# Editing a minibinder against a DUF1320 domain protein

The target is a DUF1320 domain-containing protein from Geobacteraceae.

Target sequence: MYCTLEDIKKSRVQEARLIQLTDDADTGEVNEEAVNGAISDAGEMIDGFLRGRYPLPLNPVPGLIRTIALDLATYGIYGLKPEFELPKLVGDRYQTSTKLLMRIQDGKMDLYEKDEPAQVQASGGPAFIQGTSVFTEERLKNF

Starting binder: QISRRDRARMRFYANQIFPILRIRNGGDDDEDLSEAAEALVEALVDQGKTAQDLADLFQKVARSN

Predicted structure:
């Protein structure tokens, strides 16, 4: 949805670990259905925070949203095997992603820069899609 | 009764719900709420609730009101 299985393998979880976390049937391969389910759940969470402020699904997908989706999905994948210790970084990124999504929901961060294409009209979109530098300033003040 | 996948999905949503409520009520956002989330999952399983029930609760909680 907002990220892919390949994104996760490249930047979050090595394939061998994905097999350990997802391969309940002992096939020796990543269970792609389980990973794609976690990606879908991450997308539903993101949509839950952004519904009412942005047209959904987001298009184009902002880089920040892809990063959040990766972090949420990675957390969900580790939840498939609670017997594995959750790495601290994975838990920390999940919590940070929640804070970011709440800031976006509250209008304290914008997802799109001025003149970026969005799901709405570029020239007449809602005020919350008004590409400005407010995102950077507000983000720094809130952290 | 419920699959490992469904239980994992319940944990996924429960671990989002508690931080949202904590932060919105002005609480400490550094608190580890994983034990509370696991307790909620177990209670809901005992009541016959599903992962979809928690996903629906998340959607309600995630709204800004």
């Amino acid at each position: 949805m907002y990220c892919t299985l390949e994104d996760i393998k490249k930047s979050r979880v090595q394939e061998a670990r994905l097999i350990q976390l997802t391969d309940d049937a002992d096939t020796g391969e990543v269970n792609e259905e389980a990973v794609n389910g976690a990606i879908s759940d991450a997308g539903e969470m993101i949509d839950g925070f952004l519904r009412g402020r942005y047209p959904l699904p987001l298009n184009p997908v902002p880089g920040l949203i892809r990063t959040i989706a990766l972090d949420l999905a990675t957390y969900g994948i580790y939840g498939l095997k609670p017997e594995f210790e959750l790495p601290k970084l994975v838990g920390d990124r999940y919590q940070t992603s929640t804070k970011l999504l709440m800031r976006i929901q509250d209008g304290k961060m914008d997802l799109y820069e001025k003149d970026e294409p969005a799901q709405v009209q570029a020239s007449g979109g809602p005020a919350f899609i008004q590409g400005t530098s407010v995102f950077t300033e507000e983000r720094l003040k809130n952290f | 009764q419920i699959s490992r996948r469904d239980r994992a999905r319940m944990r996924f949503y429960a671990n989002q719900i508690f931080p949202i409520l904590r932060i919105r009520n002005g609480g400490d956002d550094d608190e580890d709420l994983s034990e509370a989330a696991e307790a909620l999952v177990e209670a809901l399983v005992d009541q016959g609730k599903t992962a979809q029930d928690l996903a629906d609760l998340f959607q309600k909680v995630a709204r800004s009101n």

Every structure and every verdict on binding here comes from computation rather than experiment.

## Step 1: R4K and R24A

Problem: After R4K and R24A, how well is this binder predicted to bind?

Solution: Probably less well than the starting design, which remains the baseline. Both edits lie in the binder's first helix: one keeps a positive charge and the other removes one. Neither design has a reliable placement on the target, so contacts cannot explain the drop.

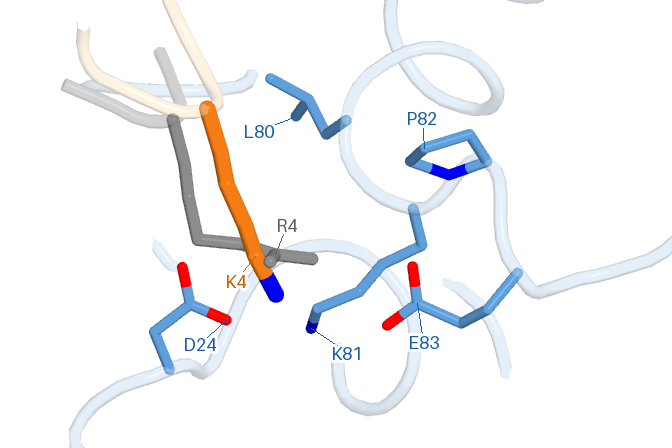
R4K near the target's Asp24, Leu80 and Glu83, with the old side chain gray, the new one orange and target residues blue. Each close-up shows one of several predicted models, with close polar atoms joined by dashes; the description keeps to bonds found in a majority of the models.

## Step 2: F12W

Problem: Is F12W predicted to help or harm binding?

Solution: It harms, and the binder keeps Phe12. Tryptophan puts a bulkier aromatic group on the first helix, but with the docking uncertain, a clash is only a guess.

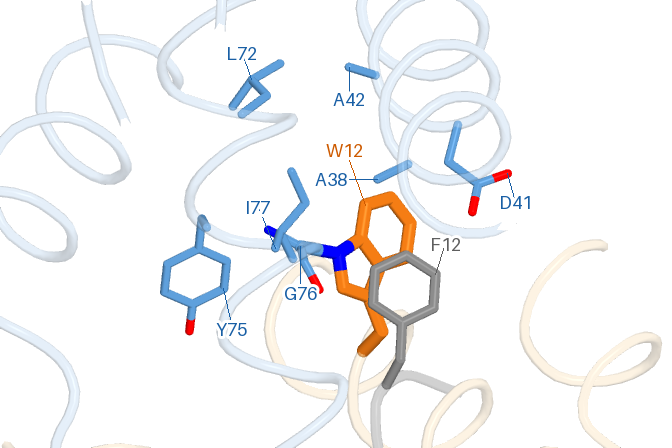
F12W with the target's Asp41, Ala42, Leu72 and Tyr75.

## Step 3: Y13F

Problem: What happens to predicted binding when the binder carries Y13F?

Solution: It probably stays level, and the baseline stands. This first-helix edit removes a hydroxyl and keeps the ring. Neither version settles convincingly on the target.

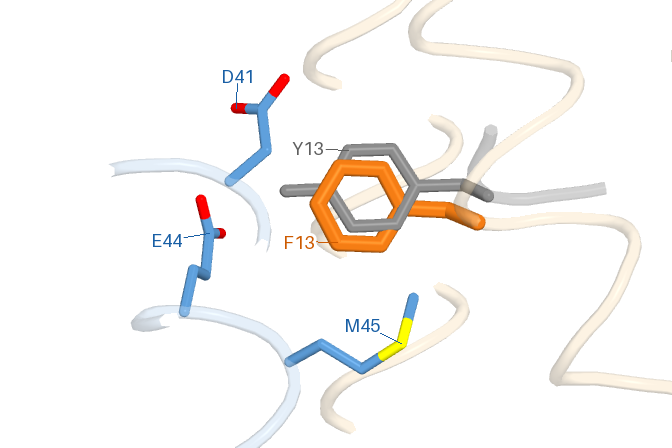
Y13F with the target's Asp41, Glu44 and Met45.

## Step 4: I20E

Problem: With I20E, how well should the binder bind?

Solution: Probably less well than before, so the edit is dropped. A hydrophobic side chain on the first helix becomes an acidic one, which would be costly to bury, though there are no trustworthy contacts to confirm that reason.

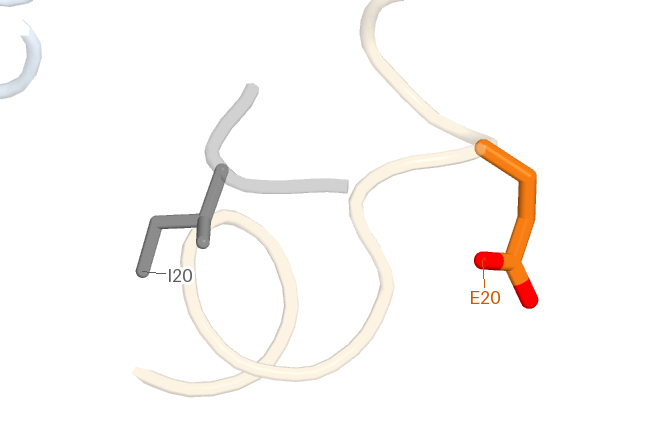
I20E, with the old binder laid onto the new pose and no target residue near enough to draw.

## Step 5: Q59N

Problem: Does the prediction say that Q59N helps or harms?

Solution: Neither, really, and the binder keeps Gln59. The edit shortens an amide side chain in the third helix, and the binding mode remains unresolved.

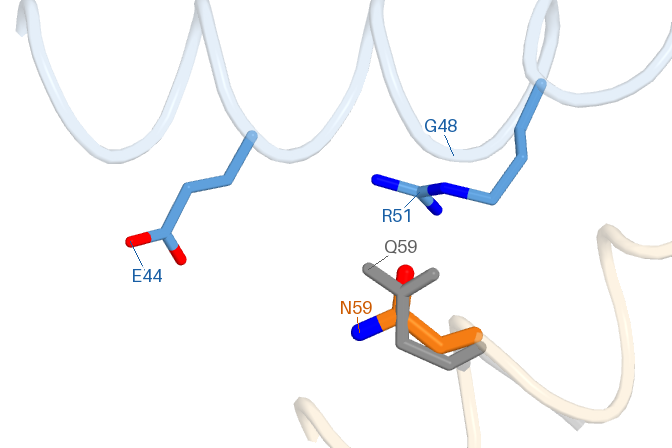
Q59N near the target's Glu44, Gly48 and Arg51, with the old binder laid onto the new pose.

## Step 6: F12I

Problem: What does F12I do to modelled binding?

Solution: Binding probably deteriorates, so the baseline is unchanged. With the larger tryptophan and the smaller, branched isoleucine both faring worse, phenylalanine's shape may suit binder position 12. There is no dependable pose to check this against.

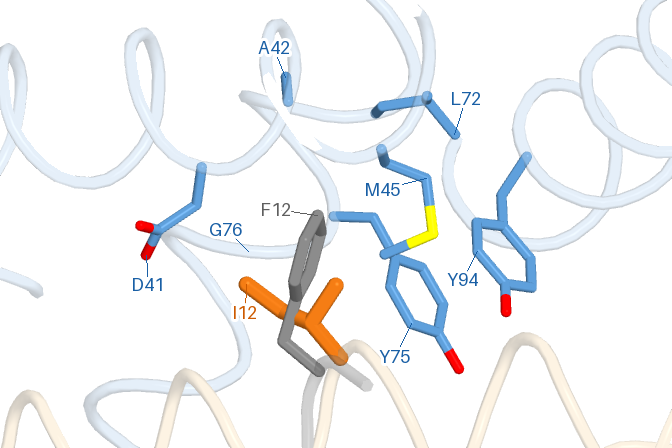
F12I with the target's Met45, Leu72, Tyr75 and Tyr94.

## Step 7: E31P

Problem: After E31P, how well is the binder expected to bind?

Solution: About as well as before, and the edit is not kept. Proline removes a charge and restricts the backbone of a binder loop, but the docking is still uncertain.

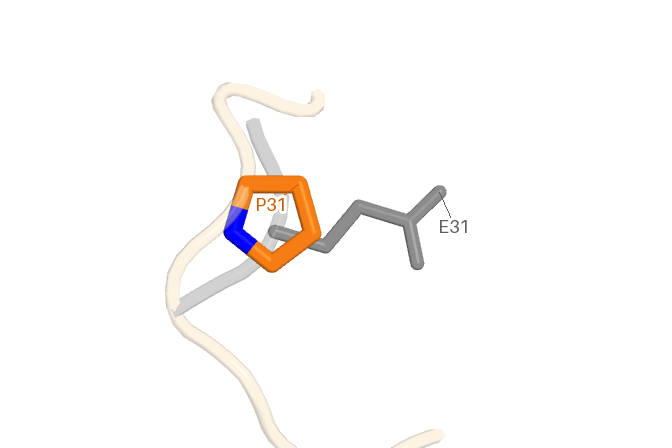
E31P, with the old binder laid onto the new pose and no target residue within drawing range.

## Step 8: R5N

Problem: Is R5N a predicted help or harm?

Solution: Neither, so the binder keeps Arg5. A long, positive side chain early in the first helix becomes short and neutral. With no firm placement for either design, this says little about whether the charge matters.

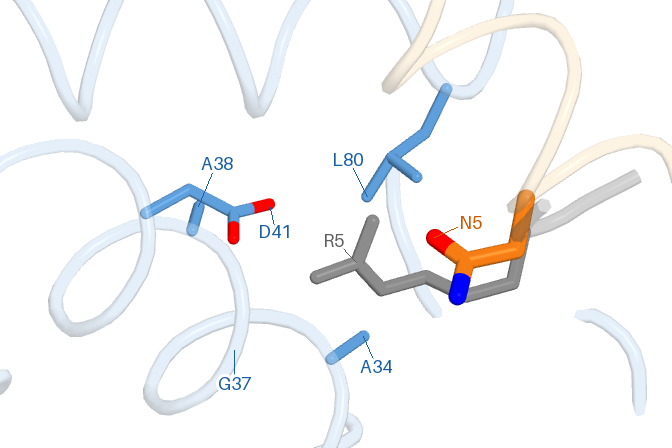
R5N with the target's Gly37, Ala38 and Asp41.

## Step 9: R9L and I23M

Problem: What happens to computed binding when the binder carries R9L and I23M?

Solution: It probably deteriorates, and both edits are dropped. The first helix loses a positive charge and trades a branched hydrophobic side chain for a flexible one. Their effects cannot be separated, and there are no reliable contacts to consult.

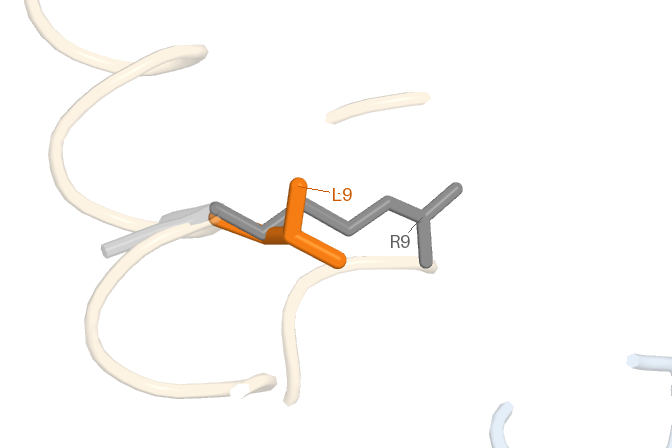
R9L, with the old binder laid onto the new pose and no target residue close enough to show.

## Step 10: Q16S and A62V

Problem: After Q16S and A62V, how well is this binder predicted to bind?

Solution: Far better than before, and this design becomes the baseline. The binder now has a well-defined place on the target. Its Ser16, in the first helix, rests against the target's Met45 and makes a backbone hydrogen bond with the target's Tyr94. Its Val62, in the third helix, lies against the target's Gly48 and Phe49, with a backbone hydrogen bond to the target's Gln105.

A small serine may let the helix sit closer, while valine offers more hydrophobic surface than alanine. The edits arrive together, so neither can claim the gain alone.

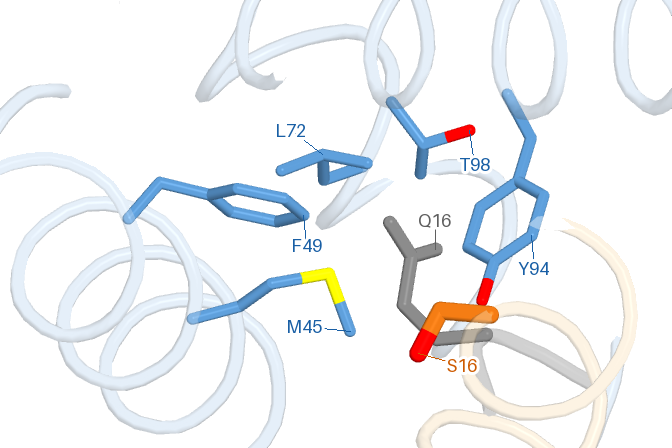
Q16S with the target's Met45, Phe49, Leu72, Tyr94 and Thr98.

## Step 11: P19Q

Problem: Should P19Q help or harm predicted binding?

Solution: It helps greatly and joins the baseline. The binder's Pro19 only grazes the target's Gln95, whereas Gln19 fits against the target's Tyr94, Gln95 and Thr98 and hydrogen-bonds to that threonine. Replacing proline also restores a backbone NH within the first helix, so both helix geometry and polar contact may contribute.

Elsewhere, the binder's Ser16 gains another hydrogen bond to the target's Tyr94, and its Asp29 engages the target's Gln95. In exchange, binder Phe12 loses its contacts with target Tyr94, and binder Tyr13 leaves target Met45.

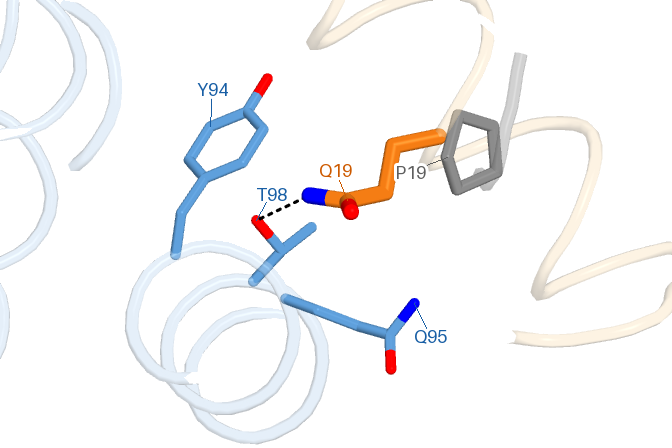
P19Q with the target's Tyr94, Gln95 and Thr98.

## Step 12: D29N and F58E

Problem: What happens to modelled binding with D29N and F58E?

Solution: It deteriorates sharply, and neither edit is kept. In a binder loop, Asp29 forms a salt bridge with the target's Lys99 and lies against its Gln95; neutral Asn29 retains only the backbone hydrogen bond to Gln95. In the third helix, binder Phe58 rests on the target's Met45, while Glu58 scarcely reaches the target's Met45 and Phe49.

The side-chain hydrogen bonds of the binder's Ser16 and Gln19 also go, and its Phe12 shifts from target Tyr75 to Tyr94. The lost charge pair, the acid beside a hydrophobic patch, or both could be responsible.

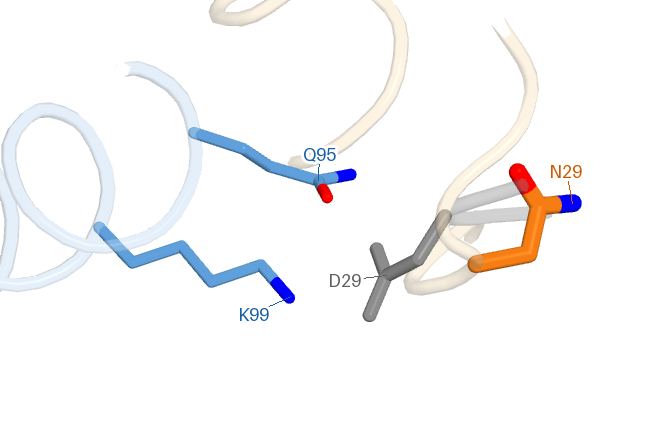
D29N with the target's Gln95 and Lys99.

## Step 13: S16W

Problem: After S16W, how well is the binder expected to bind?

Solution: Far less well, so the binder keeps Ser16. Tryptophan touches the target's Met45, Phe49 and Tyr94 and hydrogen-bonds to its Thr98, but gives up serine's hydrogen bonds to Tyr94. Binder Phe12 moves from target Leu72 to Gly76, and binder Arg4 loses its bond to the backbone of target Leu80.

The large ring probably displaces the first helix. A preference for something small here also fits the gain when serine replaces glutamine in step 10.

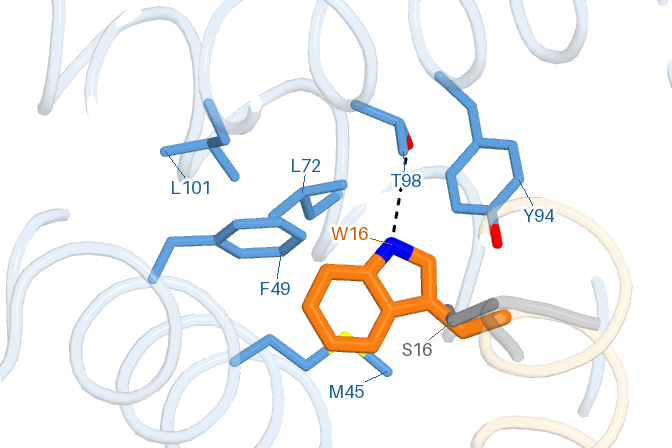
S16W with the target's Met45, Phe49, Tyr94 and Thr98.

## Step 14: Y13F

Problem: On the present baseline, is Y13F predicted to help or harm?

Solution: It helps and is carried forward. The binder's Tyr13 lies against the target's Asp41 and hydrogen-bonds to its Glu44, while Phe13 gives up that bond and lies against both. The contacts do not fully explain the gain, though the hydroxyl's bond may not repay the cost of shedding water.

The same edit makes no clear difference in step 3, perhaps because that design has no settled interface to refine.

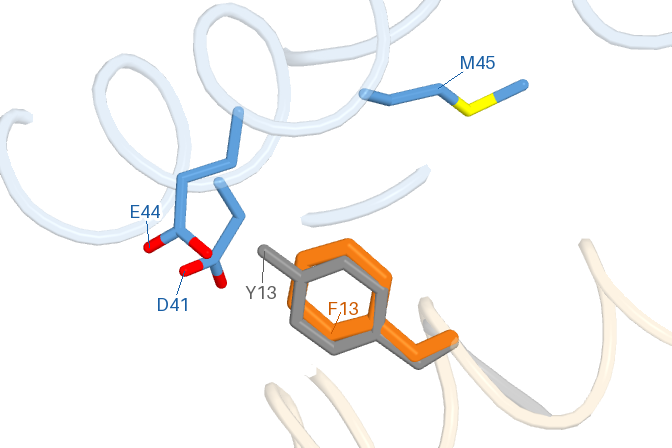
Y13F beside the target's Asp41, Glu44 and Met45.

## Step 15: I2P

Problem: What happens to predicted binding when the binder carries I2P?

Solution: It probably stays level, and the baseline holds. Binder position 2 lies in the loop before the first helix, where neither residue makes lasting contact with the target.

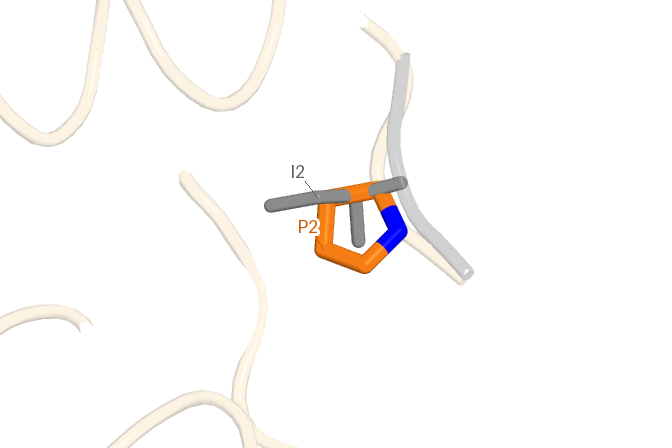
I2P, with no target residue near enough to draw.

## Step 16: L54M

Problem: With L54M, how well should this binder bind?

Solution: Probably about as well as before, so the binder keeps Leu54. This swaps similar hydrophobic side chains in the third helix, and neither consistently touches the target.

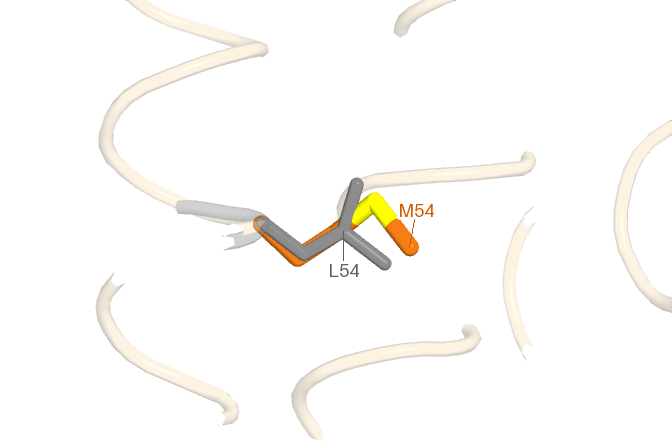
L54M, with no target residue within drawing range.

## Step 17: N15Q

Problem: In the prediction, does N15Q help or harm?

Solution: Neither, really, and it is not adopted. The binder's Asn15, in the first helix, rests on the target's Tyr75 and hydrogen-bonds to it. The longer Gln15 loses the bond but touches both Tyr75 and Tyr94 of the target, apparently an even trade.

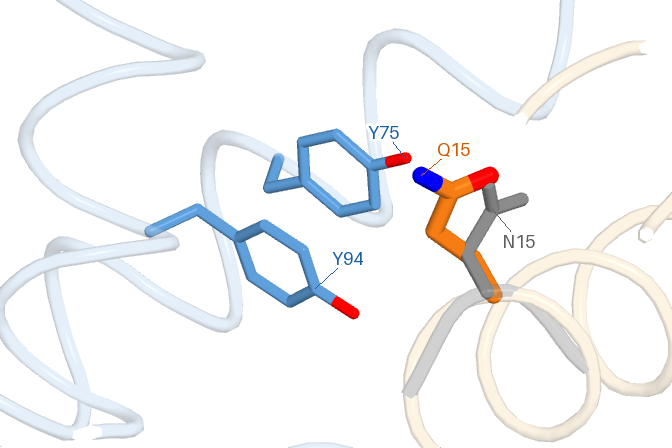
N15Q with the target's Tyr75 and Tyr94.

## Step 18: N15Q and A55L

Problem: What do N15Q and A55L together do to computed binding?

Solution: It probably deteriorates, and the baseline stays. Binder Gln15 makes the same trade as in step 17, which points to A55L as the likely cause. In the third helix, binder Ala55 just brushes the target's Glu44, whereas Leu55 presses against it. That glutamate loses its salt bridge with binder Arg9 and its backbone hydrogen bond with binder Gln59, so leucine seems to crowd out better-matched polar partners.

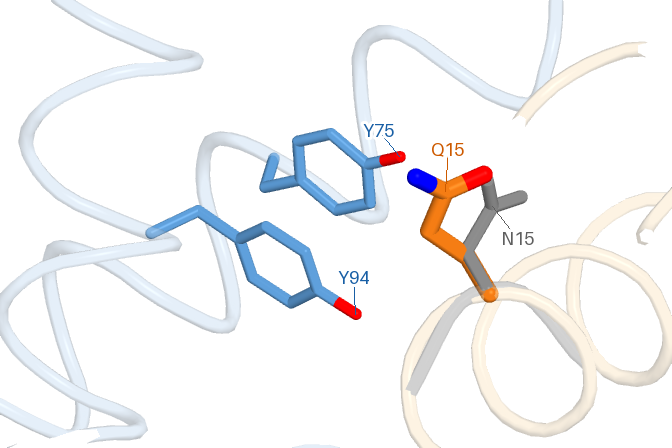
N15Q beside the target's Tyr75 and Tyr94.

## Step 19: E31A

Problem: After E31A, how well is this binder predicted to bind?

Solution: About as well as before, and the edit is left out. Neither residue at this binder loop position holds a contact with the target. Elsewhere, binder Asn15 gains a backbone hydrogen bond with target Tyr94, binder Gln19 loses its bond to target Thr98, and binder Arg22 nears the like-charged Lys99 of the target. These shifts appear to cancel or matter little.

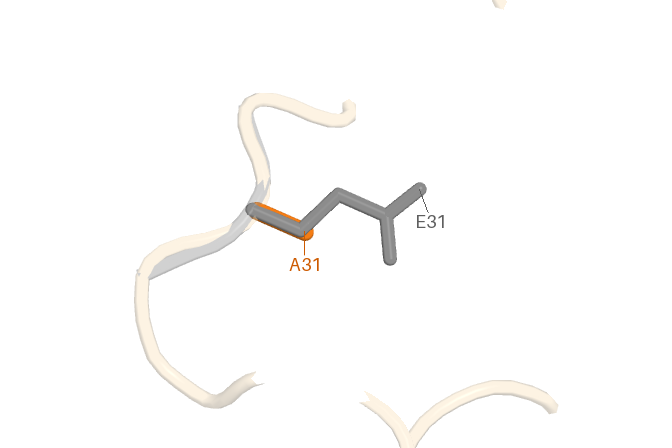
E31A, with the old binder laid onto the new pose and no target residue close enough to show.

## The best design

The baseline from step 14 is the best overall. It carries Y13F, Q16S, P19Q and A62V, has a confidently modelled interface, and is predicted to bind far better than the starting design.

Final binder: QISRRDRARMRFFANSIFQILRIRNGGDDDEDLSEAAEALVEALVDQGKTAQDLADLFQKVVRSN

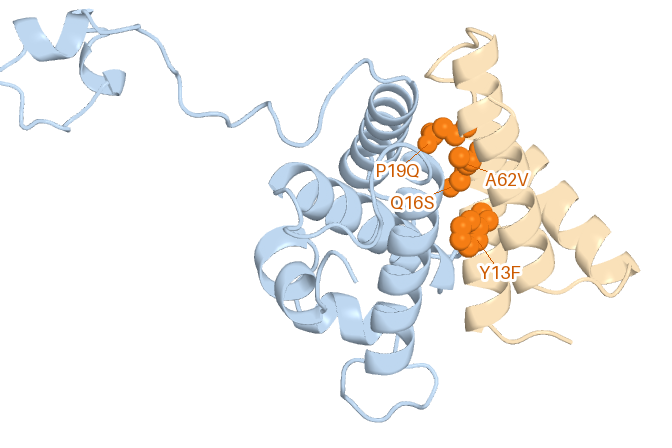
The whole final complex, with the target pale blue, the binder pale orange and side chains that differ from the start as orange spheres.

## What this target wants from a binder

The predictions favor a first helix that begins with positive side chains facing the target's acids. Binder Arg4 pairs with target Asp24 and Glu83, Arg5 with target Asp41, and Arg9 with target Asp41 and Glu44.

In the middle of that helix, they favor phenylalanine at binder position 12, against the target's Met45, Leu72 and Tyr75, and phenylalanine over tyrosine at 13. Either amide serves at 15. Position 16 suits a small serine that hydrogen-bonds to target Tyr94, and 19 suits a glutamine that reaches target Thr98.

Hydrophobic side chains cover the target's nonpolar patch: binder Ile20 on Phe49 and Met102, Ile23 on Met102, Phe58 on Met45, and Val62 on Gly48 and Phe49. The binder's Asp29 adds a salt bridge to target Lys99. Several of these positions are tested only in pairs or before the pose is defined, so their individual worth is less certain.

The predictions disfavor tryptophan or isoleucine at binder position 12, bulk at 16, proline at 19, glutamate at 20 and probably leucine at 55. They also disfavor neutralizing position 29 while making 58 acidic. The edits tried at 2, 31 and 54, which make no lasting target contact, change little.